Substitutions in a nanobody designed against a clostridial protein

The target is a carboxypeptidase regulatory-like domain-containing protein from Clostridium.

Target sequence: MKEIKIEDSNEFLLSGRVFYNNGLPASKALIIVEKIIDVKSRKVLDFTLSNDDGDYIFLIEDKNISYKISAYKGL

Starting nanobody, numbered sequentially along the chain: QVQLVESGGGLVQPGGRLRLSCAASGFTSDNILIQWYRQSPGTERELVAAISILLGIPDYGDSVKGRFTISRDNAKTTVYLEMNSLKPEDTATYYCSALANRRDYWGRGTQVTVSS

All structures and binding effects described here are computed predictions, not measurements.

Step 1 changes binder serine 52 to phenylalanine, glycine 56 to aspartate and aspartate 59 to glycine, all in CDR2. This seems to help predicted binding, and the variant becomes the parent. Ser52 lay against target Leu30; in a shifted pose, Phe52 meets the hydrophobic target residues Phe47 and Leu49. Removing Asp59 costs a hydrogen bond to target Tyr72 but may relieve repulsion from target Glu34. Position 56 makes no lasting contact. Binder Leu33, Glu44 and Leu47 gain contacts with target Leu30, Arg42 and Tyr72, respectively, while binder Gln35 and Tyr37 lose their hold on target Val44.

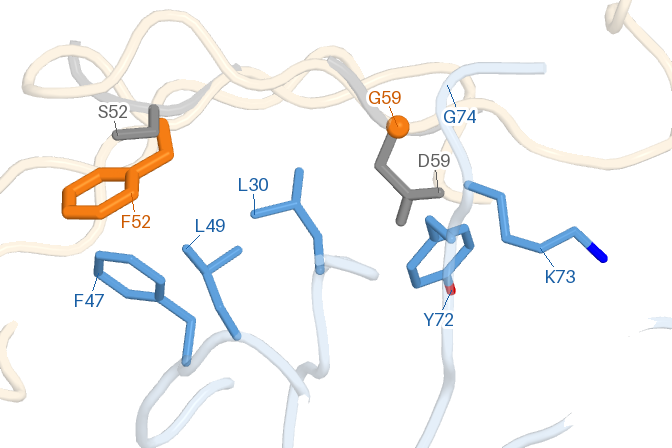
Aspartate 59 to glycine and serine 52 to phenylalanine (old side chains gray, new orange), with the old binder superposed on the new pose near target Leu30, Phe47, Leu49 and Tyr72 (blue). In every panel, a dashed line is a polar contact in that particular model; a bond that most other predictions lack is treated as absent in the text.

Step 2 changes binder leucine 33 to phenylalanine, glycine 59 to serine and arginine 102 to tyrosine. The variant is predicted to associate far less readily than the parent, which is kept. Leu33 in CDR1 rested on target Leu30, Ile32 and Phe47, and Arg102 in CDR3 formed a salt bridge with target Asp46. Crowding or the lost charge could be responsible, but the variant cannot be placed reliably.

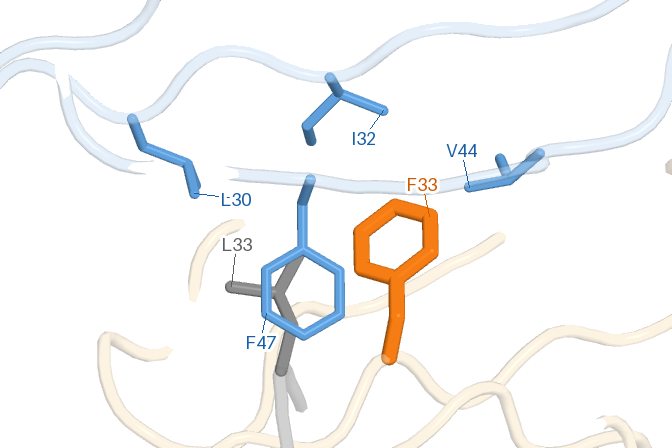
Leucine 33 to phenylalanine, with target Leu30, Ile32, Val44 and Phe47.

Step 3 changes binder isoleucine 32 to tyrosine in CDR1 and alanine 100 to leucine in CDR3. The modelled binder likely binds tighter afterward, and both substitutions are carried forward. Position 32 only grazes target Phe47 before and after, and position 100 has no stable partner, so direct contacts do not explain the gain. Elsewhere, binder Arg102 adds packing against target Asp46.

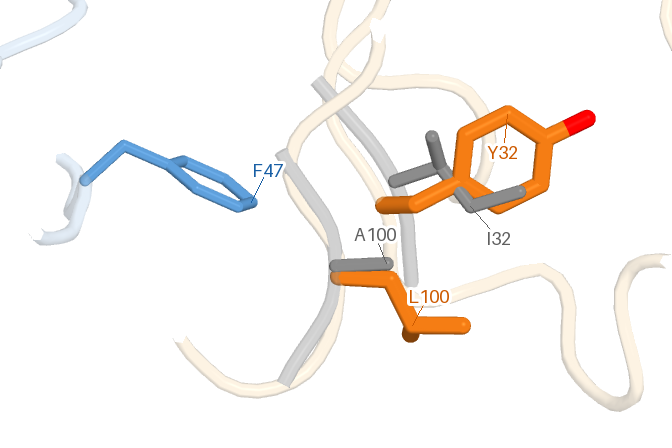
Isoleucine 32 to tyrosine and alanine 100 to leucine, with target Phe47.

Step 4 changes binder isoleucine 57 to tyrosine, glycine 59 to glutamine and leucine 99 to tyrosine. The variant behaves in prediction as a severely compromised binder and is discarded. Ile57 touched target Leu49, and Leu99 in CDR3 lay along the target strand from Val44 to Phe47. Larger, more polar side chains may fit poorly, although no dependable pose is available to check this.

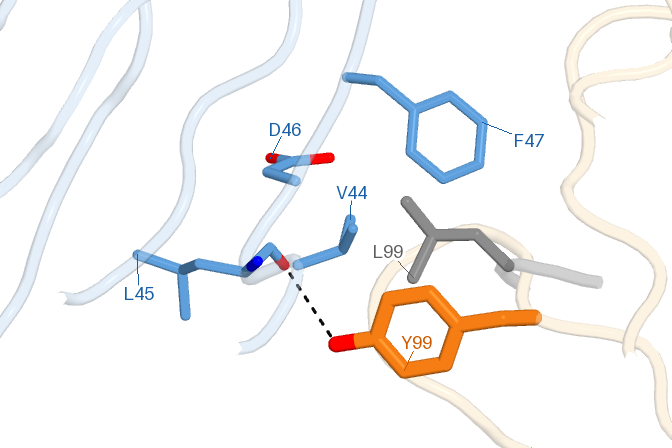
Leucine 99 to tyrosine, with target Val44, Leu45, Asp46 and Phe47.

Step 5 changes binder leucine 33 to isoleucine, glycine 59 to aspartate and leucine 100 to alanine. The computed effect is to weaken binding greatly, so the parent stays. Ile33, branched nearer the backbone, retains target Phe47 but loses Leu30 and Ile32. Asp59 regains its hydrogen bond to target Tyr72, yet the pose shifts, separating binder Phe52 from target Leu49 and binder Glu44 from target Arg42. Position 100 remains without a partner.

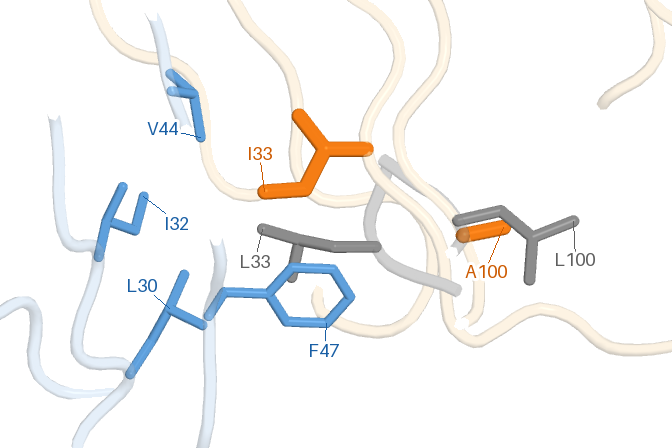
Leucine 33 to isoleucine and leucine 100 to alanine, with target Leu30, Ile32, Val44 and Phe47.

Step 6 changes binder leucine 99 to methionine and arginine 102 to asparagine. Per the model, binding moves sharply downward, and neither is kept. The variant's placement is uncertain. Neutral asparagine cannot reproduce the salt bridge to target Asp46, and flexible methionine may fit the surrounding strand less snugly than leucine.

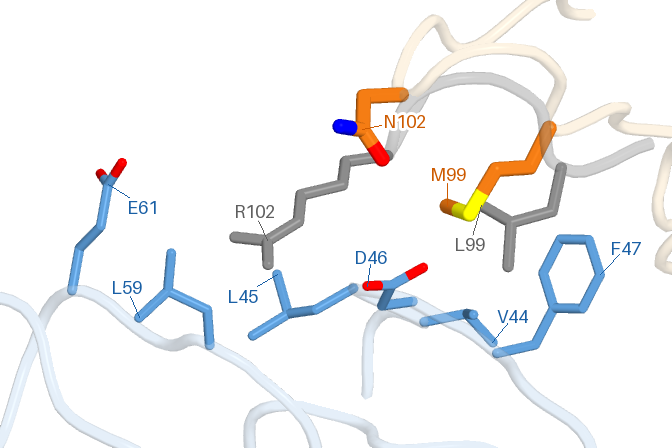
Leucine 99 to methionine and arginine 102 to asparagine, with target Val44 through Phe47 and Leu59.

Step 7 changes binder leucine 33 to methionine and glycine 59 to aspartate. This seems to hurt predicted binding badly, and the parent is retained. Met33 holds only target Phe47, Asp59 bonds to target Tyr72, and the pose shifts with the same losses as in step 5. The shared aspartate may drive that shift, but both steps also replace Leu33.

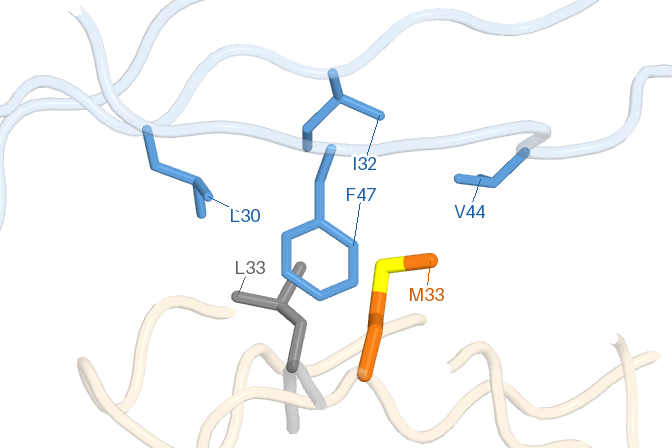
Leucine 33 to methionine, with target Leu30, Ile32, Val44 and Phe47.

Step 8 changes binder phenylalanine 52 to leucine and leucine 99 to valine. The variant is expected to associate much less readily and is set aside. Leu52 still reaches target Phe47 and Leu49, but the shorter Val99 loses target Leu45 and Asp46. The salt bridge from binder Asp104 to target Lys43 also disappears. Both replacements are hydrophobic, suggesting that size and shape matter too.

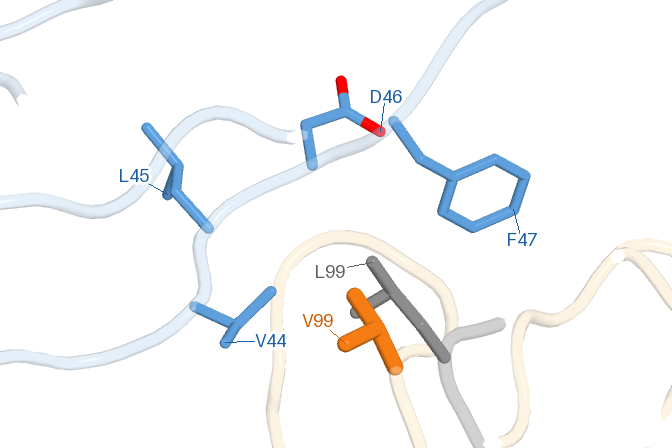
Leucine 99 to valine, with target Val44 through Phe47.

Step 9 changes binder tyrosine 32 to histidine, leucine 33 to isoleucine and glycine 59 to proline. The modelled binder likely binds far more loosely, leaving the parent in place. No trustworthy pose emerges. Tyr32 and Gly59 made only glancing contact, so possible causes include disturbed packing at position 33 and proline's restriction of the backbone.

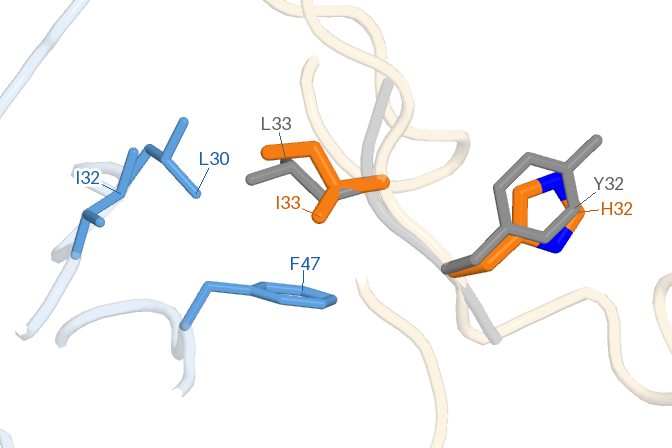
Leucine 33 to isoleucine and tyrosine 32 to histidine, with target Leu30, Ile32 and Phe47.

Step 10 changes binder phenylalanine 52 to tryptophan, proline 58 to glutamate and aspartate 104 to glutamate. The variant behaves as a poorer binder in the model and is dropped. Trp52 keeps target Phe47 but trades Leu49 for Thr48. Glu58 gains a backbone hydrogen bond to target Gly74. The longer Glu104 lies against target Lys43 and bonds to the target Val44 backbone, but lacks the salt bridge. The new contacts apparently do not repay those lost.

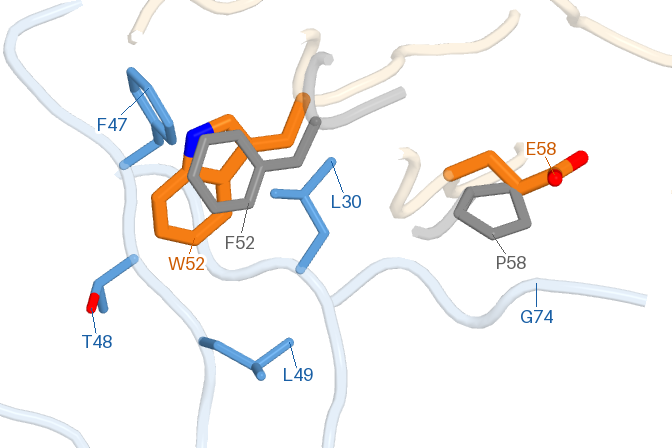
Phenylalanine 52 to tryptophan and proline 58 to glutamate, with target Phe47, Thr48, Leu49 and Gly74.

Step 11 changes binder phenylalanine 52 to serine, arginine 102 to alanine and aspartate 104 to phenylalanine. The predicted effect is to weaken binding severely, and the parent stands. Ser52 retains target Phe47 without Leu49, and both CDR3 salt bridges vanish. The binder docks differently, with Phe104 on target Tyr72, which suggests that the replaced residues together help set its orientation.

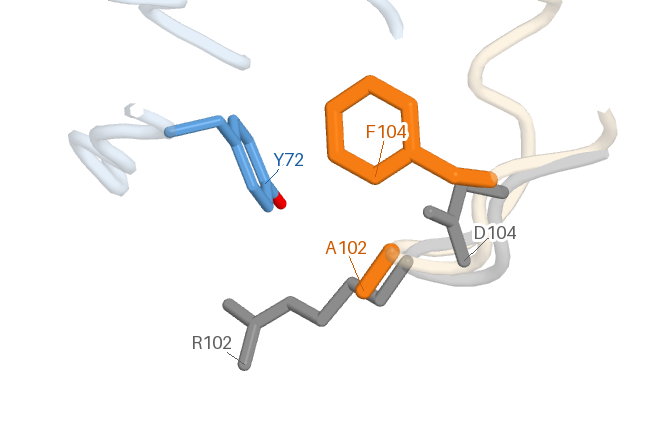
Arginine 102 to alanine and aspartate 104 to phenylalanine near target Tyr72, with the old binder superposed on the new pose.

Step 12 changes binder isoleucine 57 to leucine, leucine 99 to isoleucine and arginine 102 to threonine. Modelled binding falls far below that of the parent, which is kept. Leu57 adds contact with target Lys28, but Ile99 loses target Leu45. Thr102 still touches target Asp46, without arginine's salt bridge or its hydrogen bond to the target Leu59 backbone. Threonine lacks the charge, and probably the reach, for those interactions.

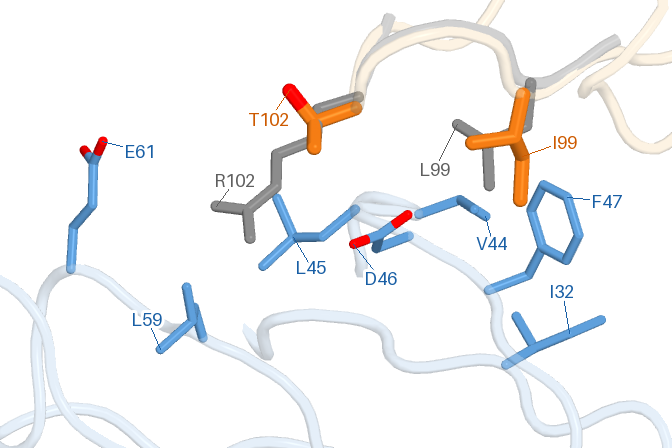
Leucine 99 to isoleucine and arginine 102 to threonine, with target Val44 through Phe47 and Leu59.

Step 13 changes binder leucine 99 to arginine and arginine 102 to histidine. This seems to hurt predicted binding greatly, and both are rejected. The pose is unresolved, but Arg99 would bring a charge against the nonpolar target Val44 and Phe47, while mostly neutral histidine would be a weaker partner for target Asp46.

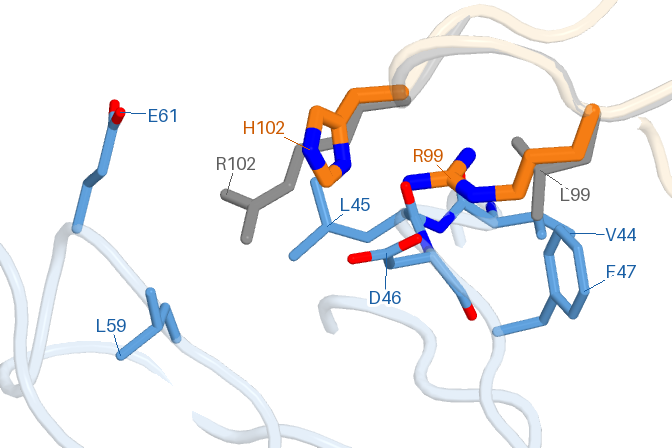
Leucine 99 to arginine and arginine 102 to histidine, superposed on the parent's pose, with target Val44 through Phe47.

Step 14 changes binder glutamine 35 to aspartate, leucine 55 to tyrosine and proline 58 to isoleucine. The variant is predicted to associate less readily and is not retained. Tyr55 settles against target Leu49, which leucine only brushed, while positions 35 and 58 remain marginal. Framework contacts rearrange: binder Tyr37 gains target Glu34 and Lys43, but binder Leu47 and Tyr60 release target Tyr72 through Gly74, perhaps at greater cost.

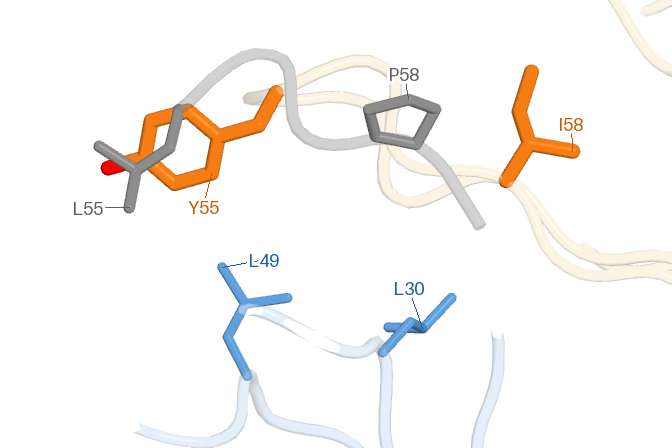
Proline 58 to isoleucine and leucine 55 to tyrosine, with target Leu30 and Leu49.

Step 15 changes binder tyrosine 32 to valine, isoleucine 57 to lysine and arginine 102 to aspartate. The modelled binder likely binds much more loosely, so the parent remains. Without a reliable pose, the explanation is tentative: Asp102 would face the like charge of target Asp46, and Lys57 would bring a charge to the hydrophobic contact with target Leu49.

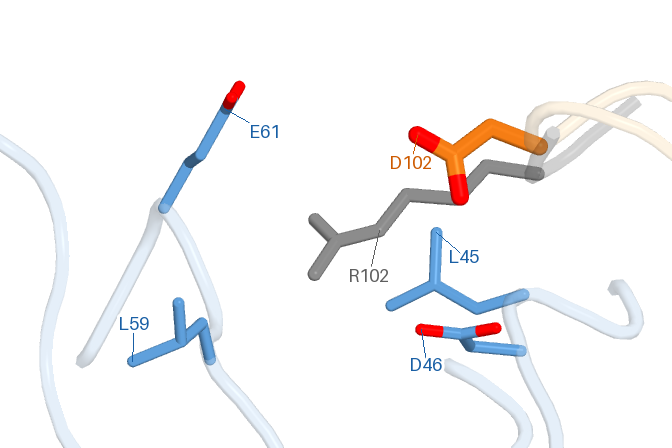
Arginine 102 to aspartate, superposed on the parent's pose, with target Leu45, Asp46, Leu59 and Glu61.

Step 16 changes binder isoleucine 51 to phenylalanine, leucine 55 to glutamate and isoleucine 57 to tyrosine. The variant behaves in prediction as a compromised binder and is discarded. Position 51 loses its faint contact with target Leu30, Glu55 meets target Leu49, and Tyr57 adds packing and a hydrogen bond to the backbone at target Lys28. These added contacts do not account for the decline, though glutamate beside a nonpolar residue may be costly.

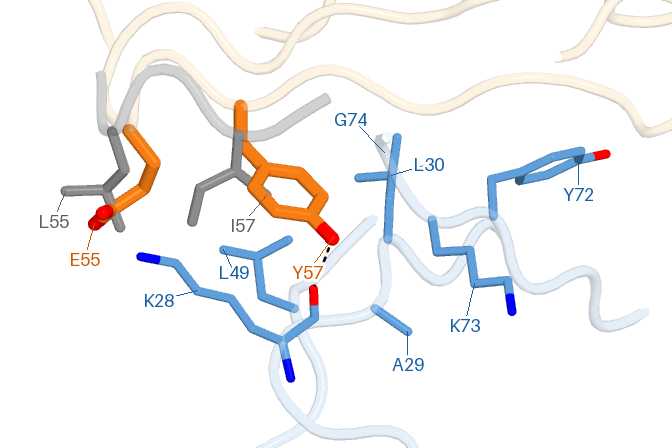
Isoleucine 57 to tyrosine and leucine 55 to glutamate, with target Lys28, Leu30 and Leu49.

Step 17 changes binder isoleucine 51 to proline, phenylalanine 52 to glycine and leucine 99 to glycine. The expected effect is to weaken binding drastically, and the parent is kept. The model finds no convincing placement. The glycines remove side chains that both met target Phe47, and proline may distort the start of CDR2.

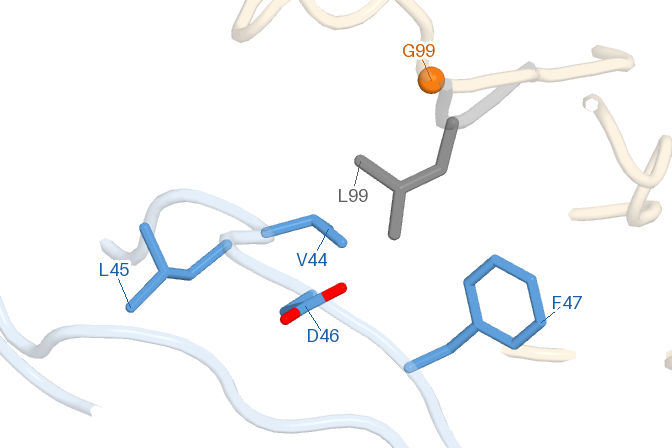
Leucine 99 to glycine, superposed on the parent's pose, with target Val44 through Phe47.

Step 18 changes binder serine 29 to threonine, leucine 54 to glutamate and isoleucine 57 to valine. Per the model, binding moves upward, and the variant becomes the parent. The smaller Val57 preserves the hydrophobic contact with target Leu49, while positions 29 and 54 have no consistent partner before or after. Binder Arg102 gains packing against target Leu45, but the contacts do not reveal which substitution helps.

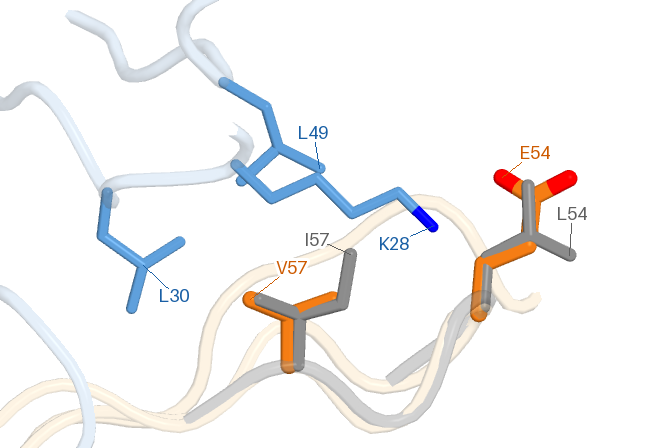
Isoleucine 57 to valine and leucine 54 to glutamate, with target Lys28, Leu30 and Leu49.

Step 19 changes binder arginine 102 to histidine and aspartate 104 to glycine. This seems to hurt predicted binding, and neither is carried forward. His102 still lies against target Asp46 but loses target Leu45 and Leu59, and Gly104 has no steady contact. Loss of the salt bridges to target Asp46 and Lys43 is a plausible cause.

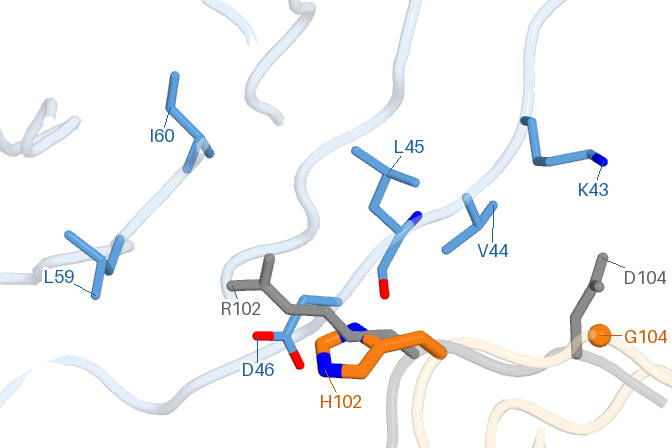
Arginine 102 to histidine and aspartate 104 to glycine, with target Lys43 through Asp46 and Leu59.

The best design is that of step 18, combining the substitutions of steps 1, 3 and 18. It is predicted to bind far better than the starting nanobody, with moderate confidence in the modelled interface.

Final sequence: QVQLVESGGGLVQPGGRLRLSCAASGFTTDNYLIQWYRQSPGTERELVAAIFIELDVPGYGDSVKGRFTISRDNAKTTVYLEMNSLKPEDTATYYCSALLNRRDYWGRGTQVTVSS

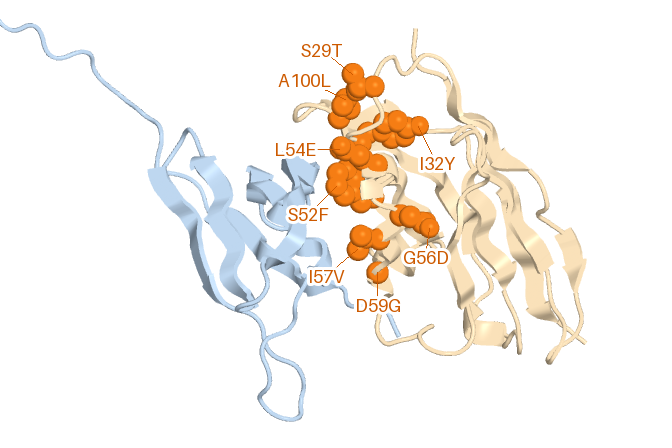
The final complex, with the target pale blue, the binder pale orange and side chains differing from the start as orange spheres.

The predictions favor a binder that covers the hydrophobic strands around target Phe47 with well-fitted nonpolar side chains: Leu33 against target Leu30 and Ile32, Phe52 against target Phe47 and Leu49, a compact Val57 beside target Leu49, and Leu99 along target Val44 through Phe47. Around this patch they favor complementary charges, pairing binder Arg102, Asp104 and Glu44 with target Asp46, Lys43 and Arg42, respectively. They also favor glycine at binder position 59, with framework Leu47 and Tyr60 holding target Tyr72 through Gly74.

The predictions disfavor variants that replace binder Leu33, Phe52 or Leu99, even with other hydrophobic residues, break the CDR3 salt bridges, or restore Asp59. Because every step combines substitutions, these preferences are inferred from recurring patterns, and none is established for a single residue alone.